# Antibody recognition of a cyanobacterial DUF433 protein

The target is a DUF433 domain-containing protein from Cyanophyceae: MAWSLPQLRDSVLGDRPVITGTRVSVQRVAAWYKMGLNAEAIVERMGNLNLAQVYAALTYYHANRAEIEGYLSN

The starting binder is an antibody Fv: VH: DVQLVESGGGLVQPGGSRKLSCAASGFPFQYRSMHWVRQAPEKGLEWVAYINKNGSKIYYADTVKGRFTISRDNPKNTLFLQMTSLRSEDTAMYYCARTEVLDSAEVYVMDVWGAGTTVTVSS VL: DIQLTQSPASLAVSLGQRVTISCRASESVDDDNAKDLQWYQQKPGQPPKLLIYAASNLHSGVPARFSGSGSGTDFSLNIHPVEEDDIAMYFCQQFSSNGATFGGGTKLEIK

Backbone model:
Amino acid sequence: MAWSLPQLRDSVLGDRPVITGTRVSVQRVAAWYKMGLNAEAIVERMGNLNLAQVYAALTYYHANRAEIEGYLSN
Amino acid sequence: DVQLVESGGGLVQPGGSRKLSCAASGFPFQYRSMHWVRQAPEKGLEWVAYINKNGSKIYYADTVKGRFTISRDNPKNTLFLQMTSLRSEDTAMYYCARTEVLDSAEVYVMDVWGAGTTVTVSS
Amino acid sequence: DIQLTQSPASLAVSLGQRVTISCRASESVDDDNAKDLQWYQQKPGQPPKLLIYAASNLHSGVPARFSGSGSGTDFSLNIHPVEEDDIAMYFCQQFSSNGATFGGGTKLEIK
């Protein structure tokens, strides 16, 4: 039996990590998290994501903070 | 302040070569995709080239494909455009521009532009 | 390759009037609830500046008198009321999987 987890993909131009099956980037999820929303609150706000997808994005963010913080900085 | 400064323009003969530079400051350049866009005198904007953060994805306009090479030196915060086989129709102001992703990962914009550098191809 | 056709190529209006600039794409630019159509303003002697992204969203700091609309292949930039500061070239722009395209531009003047 293969275990299924939410996947990330490159965006169309290969610039940013994106939740597969959506147009939501890891950095967008990370921005809400940094504003103080937990995963459940992000799901409620985004409307088109489930908890597993939000946790996949936050997992990537925490494993790659320099990259994602680089996207978020001015 | 976030800033992009192009350099390396000037007068060049047809068939010649020229390398443009774009110096970036005020943001973590290594994480941002970049563009070159040009504008001929009294004309509109023409996109020229794109490079993502690590150079693994590069795209060119058909009008420059095979003649221009976009590259970057992330430790030096510098974007480059190597131009060869220059033609009179390459005469333009050349801008570098920073990519931003807004609303979603698929909405790309060019949010910061330099002041440009002029390349004139004339015999 | 998606081509963008702007109209009119130029126009002159009186202060306070409404301007509508059209951008037509050779193929649909709508995809998965995204509208990959941007508008840029270029004042004389300056580089372009982003006004509107994703057809209808104002970029930070852009006055509310600018608005965008459209979907599929037909898009519009609206300016109302027109002010002297709006003298500029206006360009629509899209991204595709292998590049970008600008419209031919529209020159706005105040008469």

Numbering is sequential along each chain. Binder residues carry the prefix VH or VL, and unprefixed residues belong to the target.

The site has three parts. A loop from S11 to R16 faces the VH CDRs and CDR-L3, a stretch around R23 meets CDR-H3 and CDR-L1, and a helix bearing A66, E67, G70 and Y71 lies against CDR-H1 and CDR-H2.

All structures and binding effects here are computed rather than measured, and may be mistaken. Each trial modifies the parent sequence, meaning the best design so far.

## 1. VH Y31→F / VL D36→N

VH Y31 in CDR-H1 rests on A66, E67, G70 and Y71, while VL D36 in CDR-L1 grazes R23. The predicted binding outlook is neutral, and the parent sequence stays.

Phenylalanine keeps the helix contacts except A66, VL N36 makes no lasting contact, and VH E106 loses its backbone hydrogen bond to R23. The tyrosine hydroxyl appears dispensable.

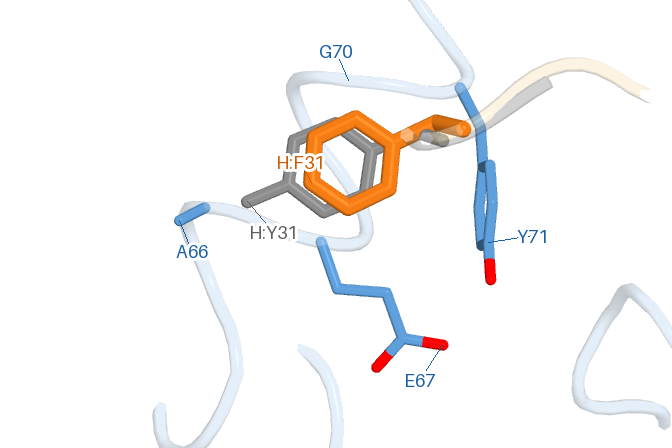
VH Y31→F beside A66, E67, G70 and Y71, with the old side chain gray, the new one orange and target residues blue. Throughout, dashed lines are the polar contacts of just the one model drawn; the text counts only contacts that most of the models share.

## 2. VH Q30→E / VH D103→L

VH Q30 in CDR-H1 has no stable partner, and VH D103 in CDR-H3 only brushes R28. The variant is predicted to bind less avidly than the parent sequence and is dropped.

It cannot be placed reliably on the target. The sparse original contacts do not explain why.

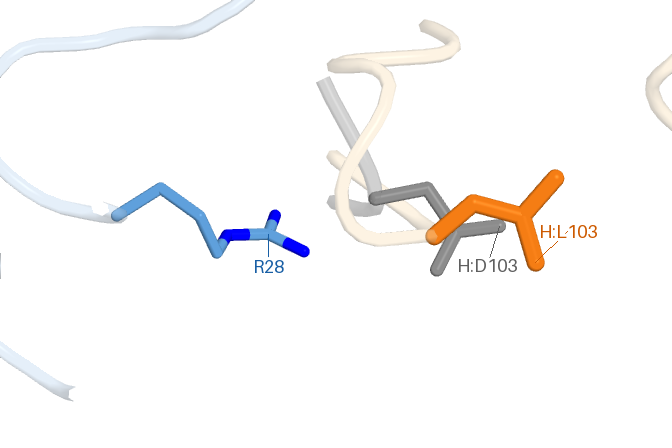
VH D103→L near R28.

## 3. VH S33→F / VH Y50→E / VL A34→M

VH S33 hydrogen-bonds to D15, VH Y50 lies against L13 and bonds to its backbone, and VL A34 touches R23. Modeling suggests that the binder loses affinity, so the parent sequence stands.

No dependable binding arrangement emerges. Phenylalanine cannot donate a hydrogen bond to D15, and glutamate is a poor partner for L13, so either may contribute.

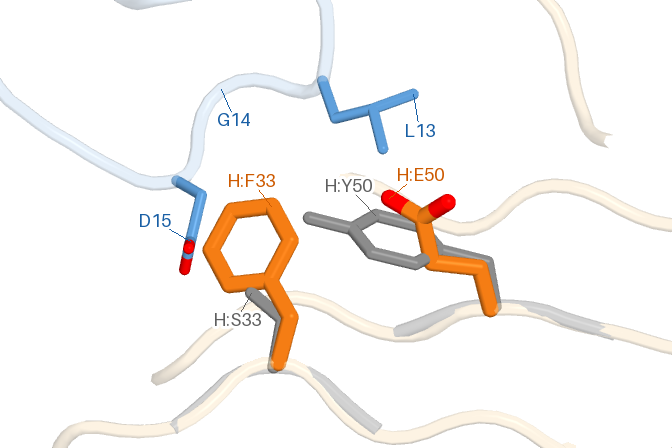
VH S33→F / VH Y50→E, overlaid on the parent sequence's pose, with L13, G14 and D15.

## 4. VH V101→L / VL F95→I

VH V101 in CDR-H3 leans on R16, and VL F95 in CDR-L3 on L13. The predicted binding outlook is positive, and the variant becomes the parent sequence.

Both new residues keep the same partners, while VL D31 gains a salt bridge and a backbone hydrogen bond to R23. The reshaped hydrophobic contacts may let the loops settle more favorably, though neither replacement can be credited alone.

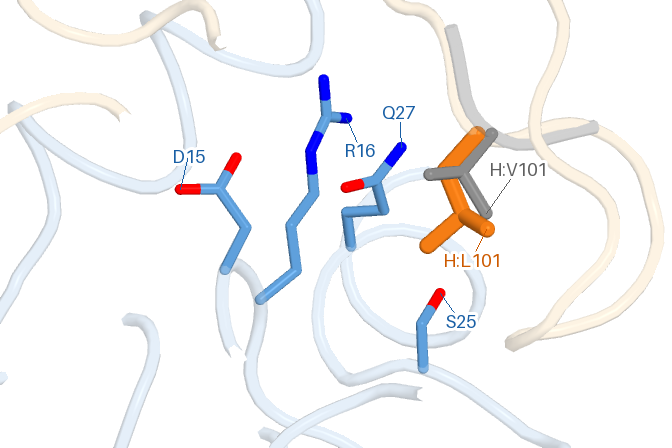
VH V101→L among D15, R16, S25 and Q27.

## 5. VL D32→L / VL A34→V

Both CDR-L1 residues sit against R23, the aspartate without forming a salt bridge. The variant is expected to bind more avidly than the parent sequence and is carried forward.

VL L32 spans G21, T22 and R23, and VL V34 stays on R23. VH Y108 gains contact with V12, although VL D31 loses its backbone hydrogen bond. Arginine has a long hydrocarbon stem, which the larger nonpolar side chains probably cover better.

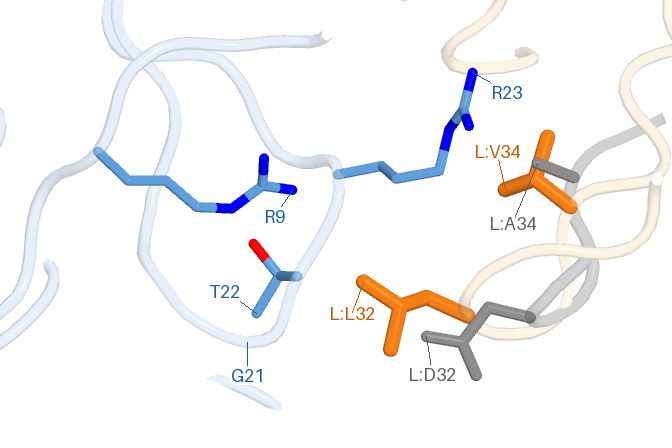
VL D32→L / VL A34→V with R9, G21, T22 and R23.

## 6. VH D103→L / VL N98→K

VH D103 now hydrogen-bonds to S25 and Q27 and lies against Q27 and R28. VL N98 in CDR-L3 skims L13. Modeling suggests a loss of affinity, and neither replacement is kept.

Leucine preserves the packing and bonds to R28 through its backbone, while VL K98 finds no steady partner. Losing the carboxylate's hydrogen bonds is a plausible cost.

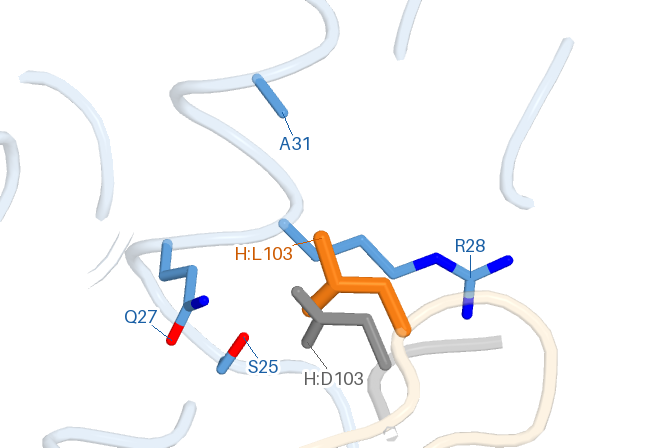
VH D103→L with S25, Q27 and R28.

## 7. VH T99→L / VH S104→E / VH V107→T

These CDR-H3 residues make only glancing contact, with D15, R28 and R23 respectively. The predicted binding outlook is positive, and all three replacements enter the parent sequence.

VH L99 now fits against D15, while the other two remain peripheral. VH P28 engages G70 and S73, and VH R32 bonds to the Y71 backbone. Leucine may fill spare room beside D15, but its contribution is not isolated.

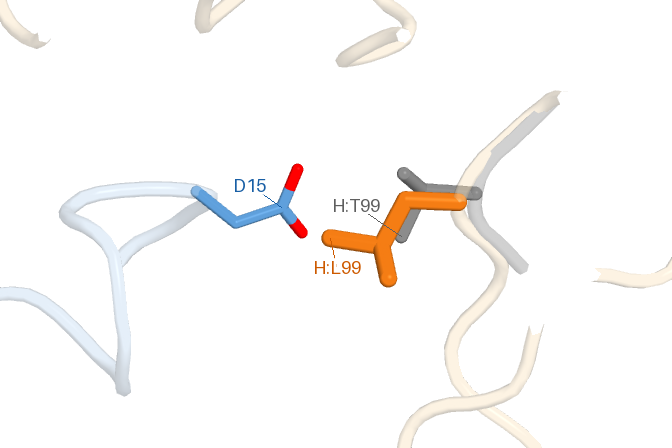
VH T99→L next to D15.

## 8. VH G26→S / VH E100→D

VH G26 in CDR-H1 grazes N74, and VH E100 in CDR-H3 forms a salt bridge with R16. The variant is predicted to bind about as well as the parent sequence, which is retained.

Serine remains marginal, the shorter aspartate loses R16, and VH R32 releases the backbone of Y71 and S73. The contacts do not explain why these losses cost so little.

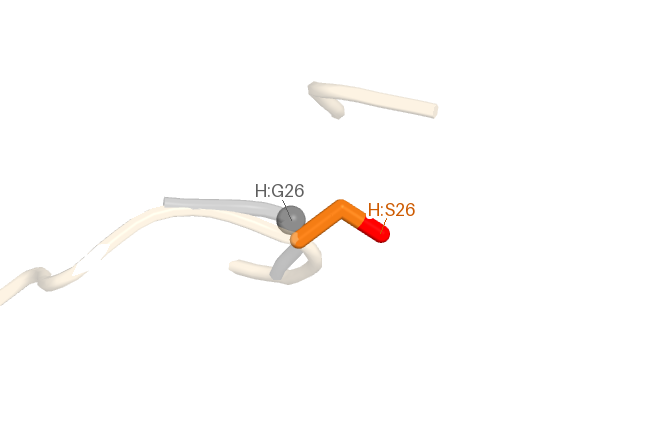
VH G26→S, with no target residue near enough to draw.

## 9. VH Y31→N / VH L99→K

VH Y31 covers the target helix, and VH L99 abuts D15. Modeling suggests a large loss of affinity, and the variant is discarded.

The predicted complex is too uncertain to assign contacts. Removing a broad ring while placing a charge in a packed position may disturb two parts of the interface at once.

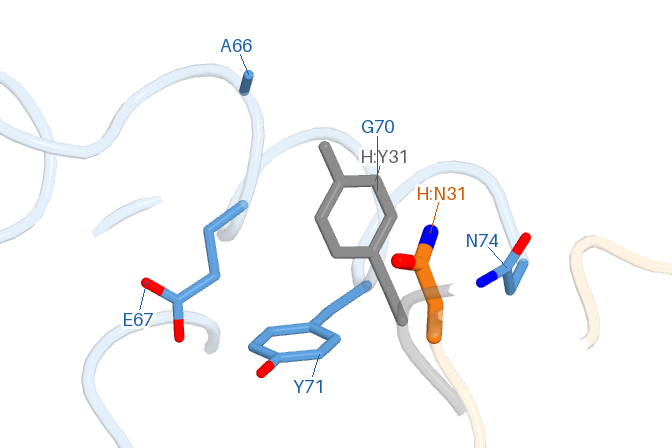
VH Y31→N with A66, E67, G70, Y71 and N74.

## 10. VH Y59→M / VH L99→A

VH Y59 in CDR-H2 rests on L13, and VH L99 on D15. The predicted binding outlook is strongly negative, so the parent sequence stays.

Methionine scarcely reaches L13, alanine loses D15, and the salt bridge from VH K53 to E67 disappears. Despite some new contacts elsewhere, the smaller side chains probably leave the target loop poorly supported.

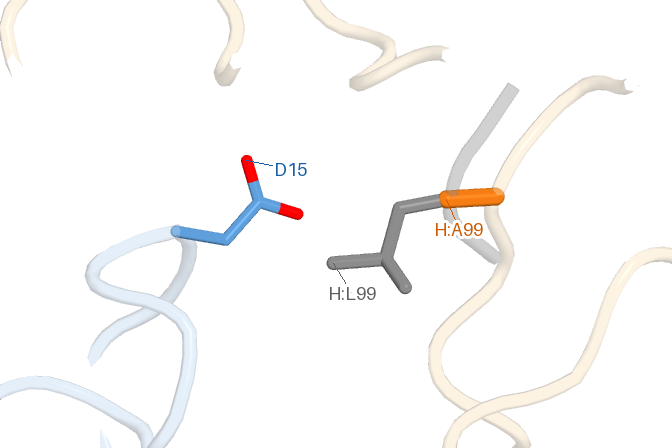
VH L99→A next to D15.

## 11. VH L99→K / VH L101→N / VL S96→V

The two leucines contact D15 and R16 respectively, and VL S96 in CDR-L3 brushes V12 and L13. The variant is expected to bind far less avidly than the parent sequence and is set aside.

Lysine touches L13 and forms a salt bridge with D15, but also approaches the positive R16. VH N101 stays against R16, and VL V96 has no lasting contact. Repulsion and the cost of stripping water from polar groups may outweigh the new ion pair.

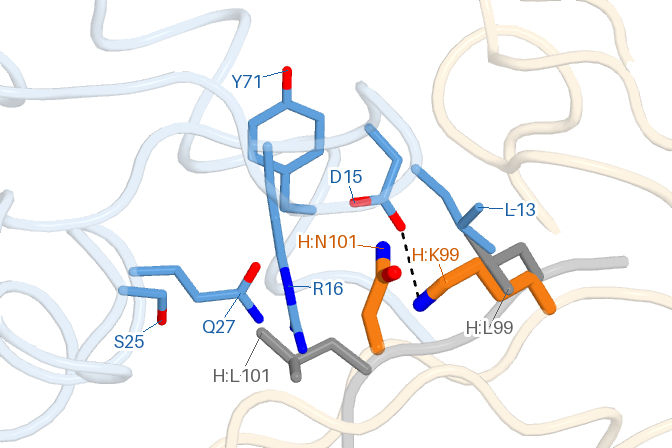
VH L99→K / VH L101→N around L13, D15 and R16.

## 12. VH Y31→F / VH Y59→D / VL L32→F

VH Y31 lies on the helix, VH Y59 on L13, and VL L32 on T22 and R23. Modeling suggests that the binder loses affinity, and the parent sequence is unchanged.

Both phenylalanines preserve the existing contacts, with VL F32 adding G21, whereas VH D59 loses L13. Since VH Y31→F is tolerated in trial 1, suspicion falls mainly on the aspartate.

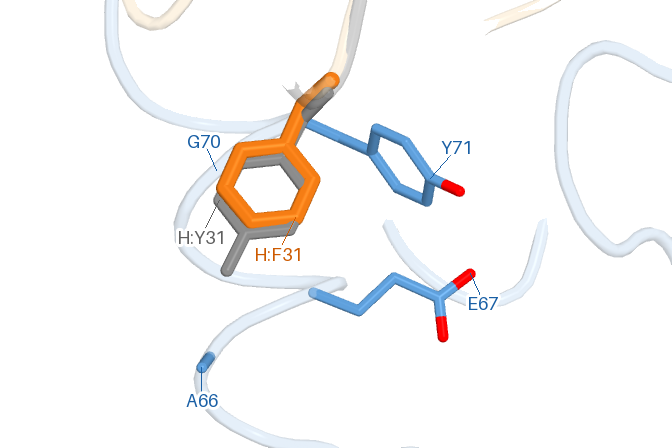
VH Y31→F against A66, E67, G70 and Y71.

## 13. VH S33→A / VH D103→L / VL I95→L

VH S33 hydrogen-bonds to D15, VH D103 does so to S25 and Q27, and VL I95 touches L13. The predicted binding outlook is negative, and nothing is carried forward.

VL L95 keeps L13, but the other replacements erase those side-chain hydrogen bonds. A backbone bond from VH L103 to R28 apparently fails to compensate.

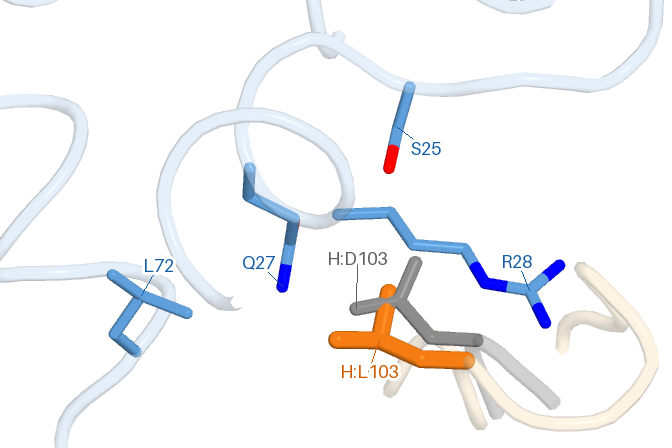
VH D103→L with S25, Q27, R28 and L72.

## 14. VH Y31→V / VL D31→E

VH Y31 spans the helix from A66 to Y71, and VL D31 forms a salt bridge with R23. The variant is predicted to bind much less avidly than the parent sequence and is dropped.

Glutamate maintains the bridge, but valine reaches only G70 and Y71, and VH R32 loses its bonds to the target backbone. Reduced coverage of the helix is the likelier cause.

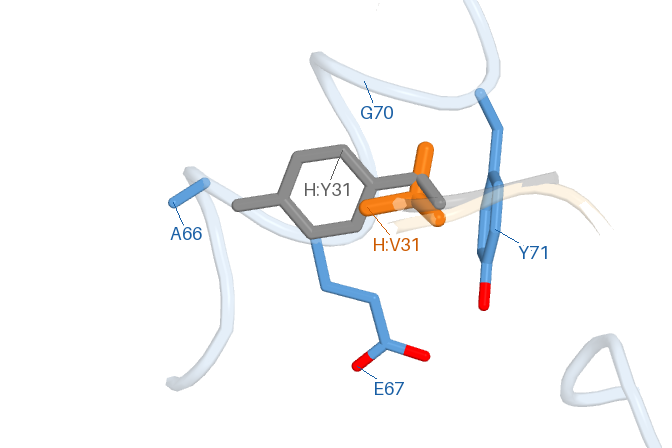
VH Y31→V beside A66, E67, G70 and Y71.

## 15. VH L101→N / VH D103→L / VL D31→S

VH L101 leans on R16, VH D103 bonds to S25 and Q27, and VL D31 pairs with R23. Modeling suggests reduced affinity, so the parent sequence stands.

Both VH positions keep their packing, but the bonds to S25 and Q27 vanish, and serine offers R23 only a hydrogen bond. Removing two acids probably suits this arginine-rich surface poorly.

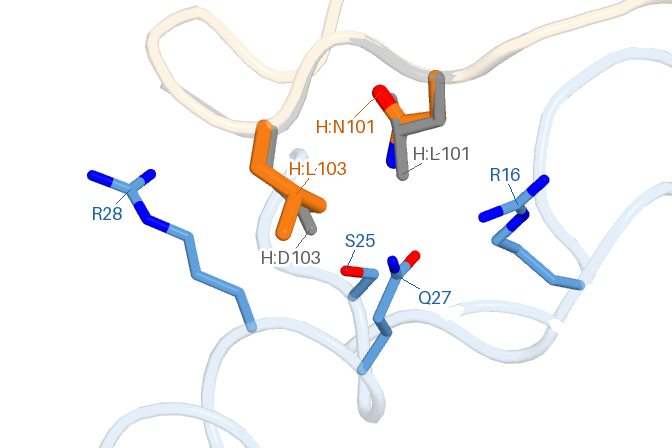
VH L101→N / VH D103→L with R16, S25, Q27 and R28.

## 16. VH D103→S / VH T107→W / VL V34→D

VH D103 engages S25, Q27 and R28. VH T107 grazes R23, and VL V34 rests against it. The predicted binding outlook is negative, and the variant is not kept.

Tryptophan gains contact with R23, but VH S103 and VL D34 both disengage, which may outweigh that gain. An acid placed near arginine does not necessarily form a salt bridge.

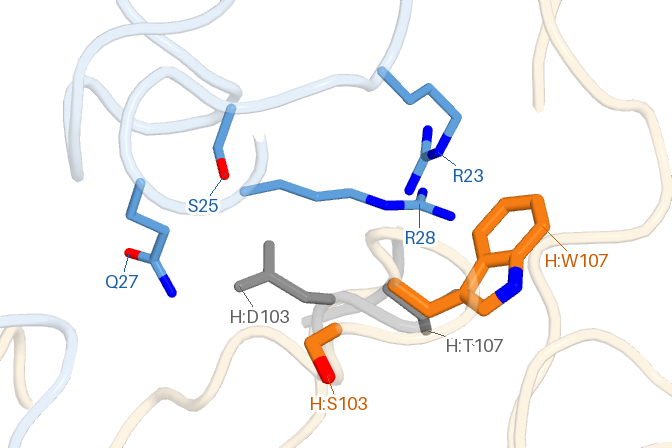
VH D103→S / VH T107→W with R23, S25, Q27 and R28.

## 17. VH Y31→R / VH Y108→H

VH Y31 covers the helix, while VH Y108 in CDR-H3 contacts V12 and hydrogen-bonds to S11 and D15. Modeling suggests a steep loss of affinity, and the parent sequence is retained.

The binder shifts on the target. Arginine moves to N74, histidine holds only V12, and VH P28 leaves G70 and S73. The two tyrosines may together help fix the binding orientation.

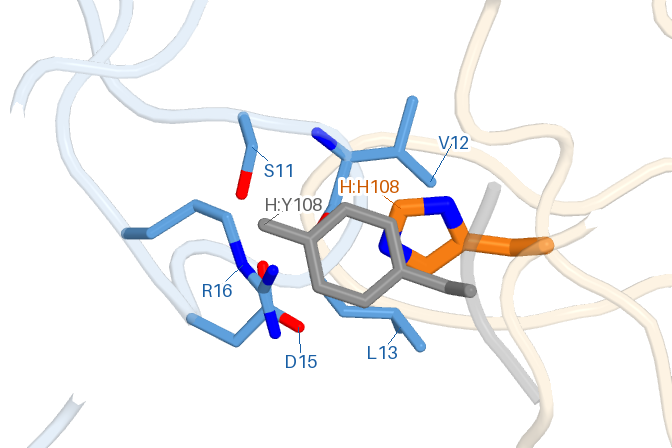
VH Y108→H with S11, V12, L13, D15 and R16.

## The resulting design

The best design comes from trial 7 and combines VH T99→L / VH V101→L / VH S104→E / VH V107→T with VL D32→L / VL A34→V / VL F95→I. It is predicted to bind far better than the starting Fv, and its interface is modeled with confidence.

Its sequence is: VH: DVQLVESGGGLVQPGGSRKLSCAASGFPFQYRSMHWVRQAPEKGLEWVAYINKNGSKIYYADTVKGRFTISRDNPKNTLFLQMTSLRSEDTAMYYCARLELLDEAETYVMDVWGAGTTVTVSS VL: DIQLTQSPASLAVSLGQRVTISCRASESVDDLNVKDLQWYQQKPGQPPKLLIYAASNLHSGVPARFSGSGSGTDFSLNIHPVEEDDIAMYFCQQISSNGATFGGGTKLEIK

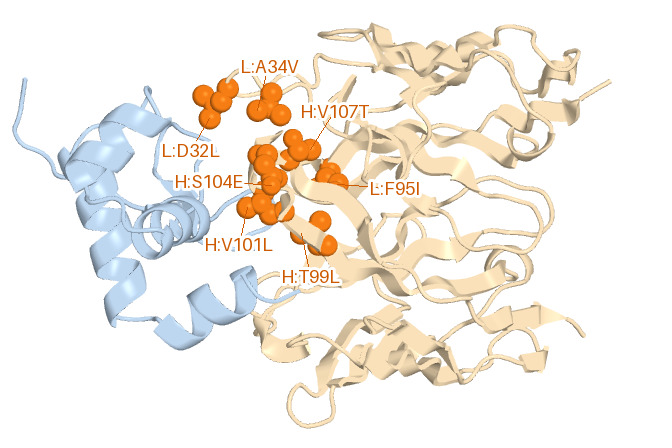
The final complex, with the target pale blue, the binder pale orange and side chains that differ from the start as orange spheres.

## What the target wants

Because replacements are tested in groups, preferences at single positions remain inferences. Against the helix, the predictions favor an aromatic ring at VH 31, with VH K53 pairing with E67. Around L13, D15 and R16, they favor substantial uncharged side chains: tyrosines at VH 50, 59 and 108, leucines at VH 99 and 101, and isoleucine at VL 95. The small VH S33 supplies a hydroxyl for D15.

At R23, they favor aliphatic packing from VL 32 and 34 alongside an acid at VL 31. Aspartate is preferred at VH 103, where it can bond to S25 and Q27, and every variant lacking it fares worse.

The predictions argue against losing the ring at VH 31, 59 or 108, placing alanine or lysine at VH 99, and trading established packing for a charge simply because an opposite charge lies nearby.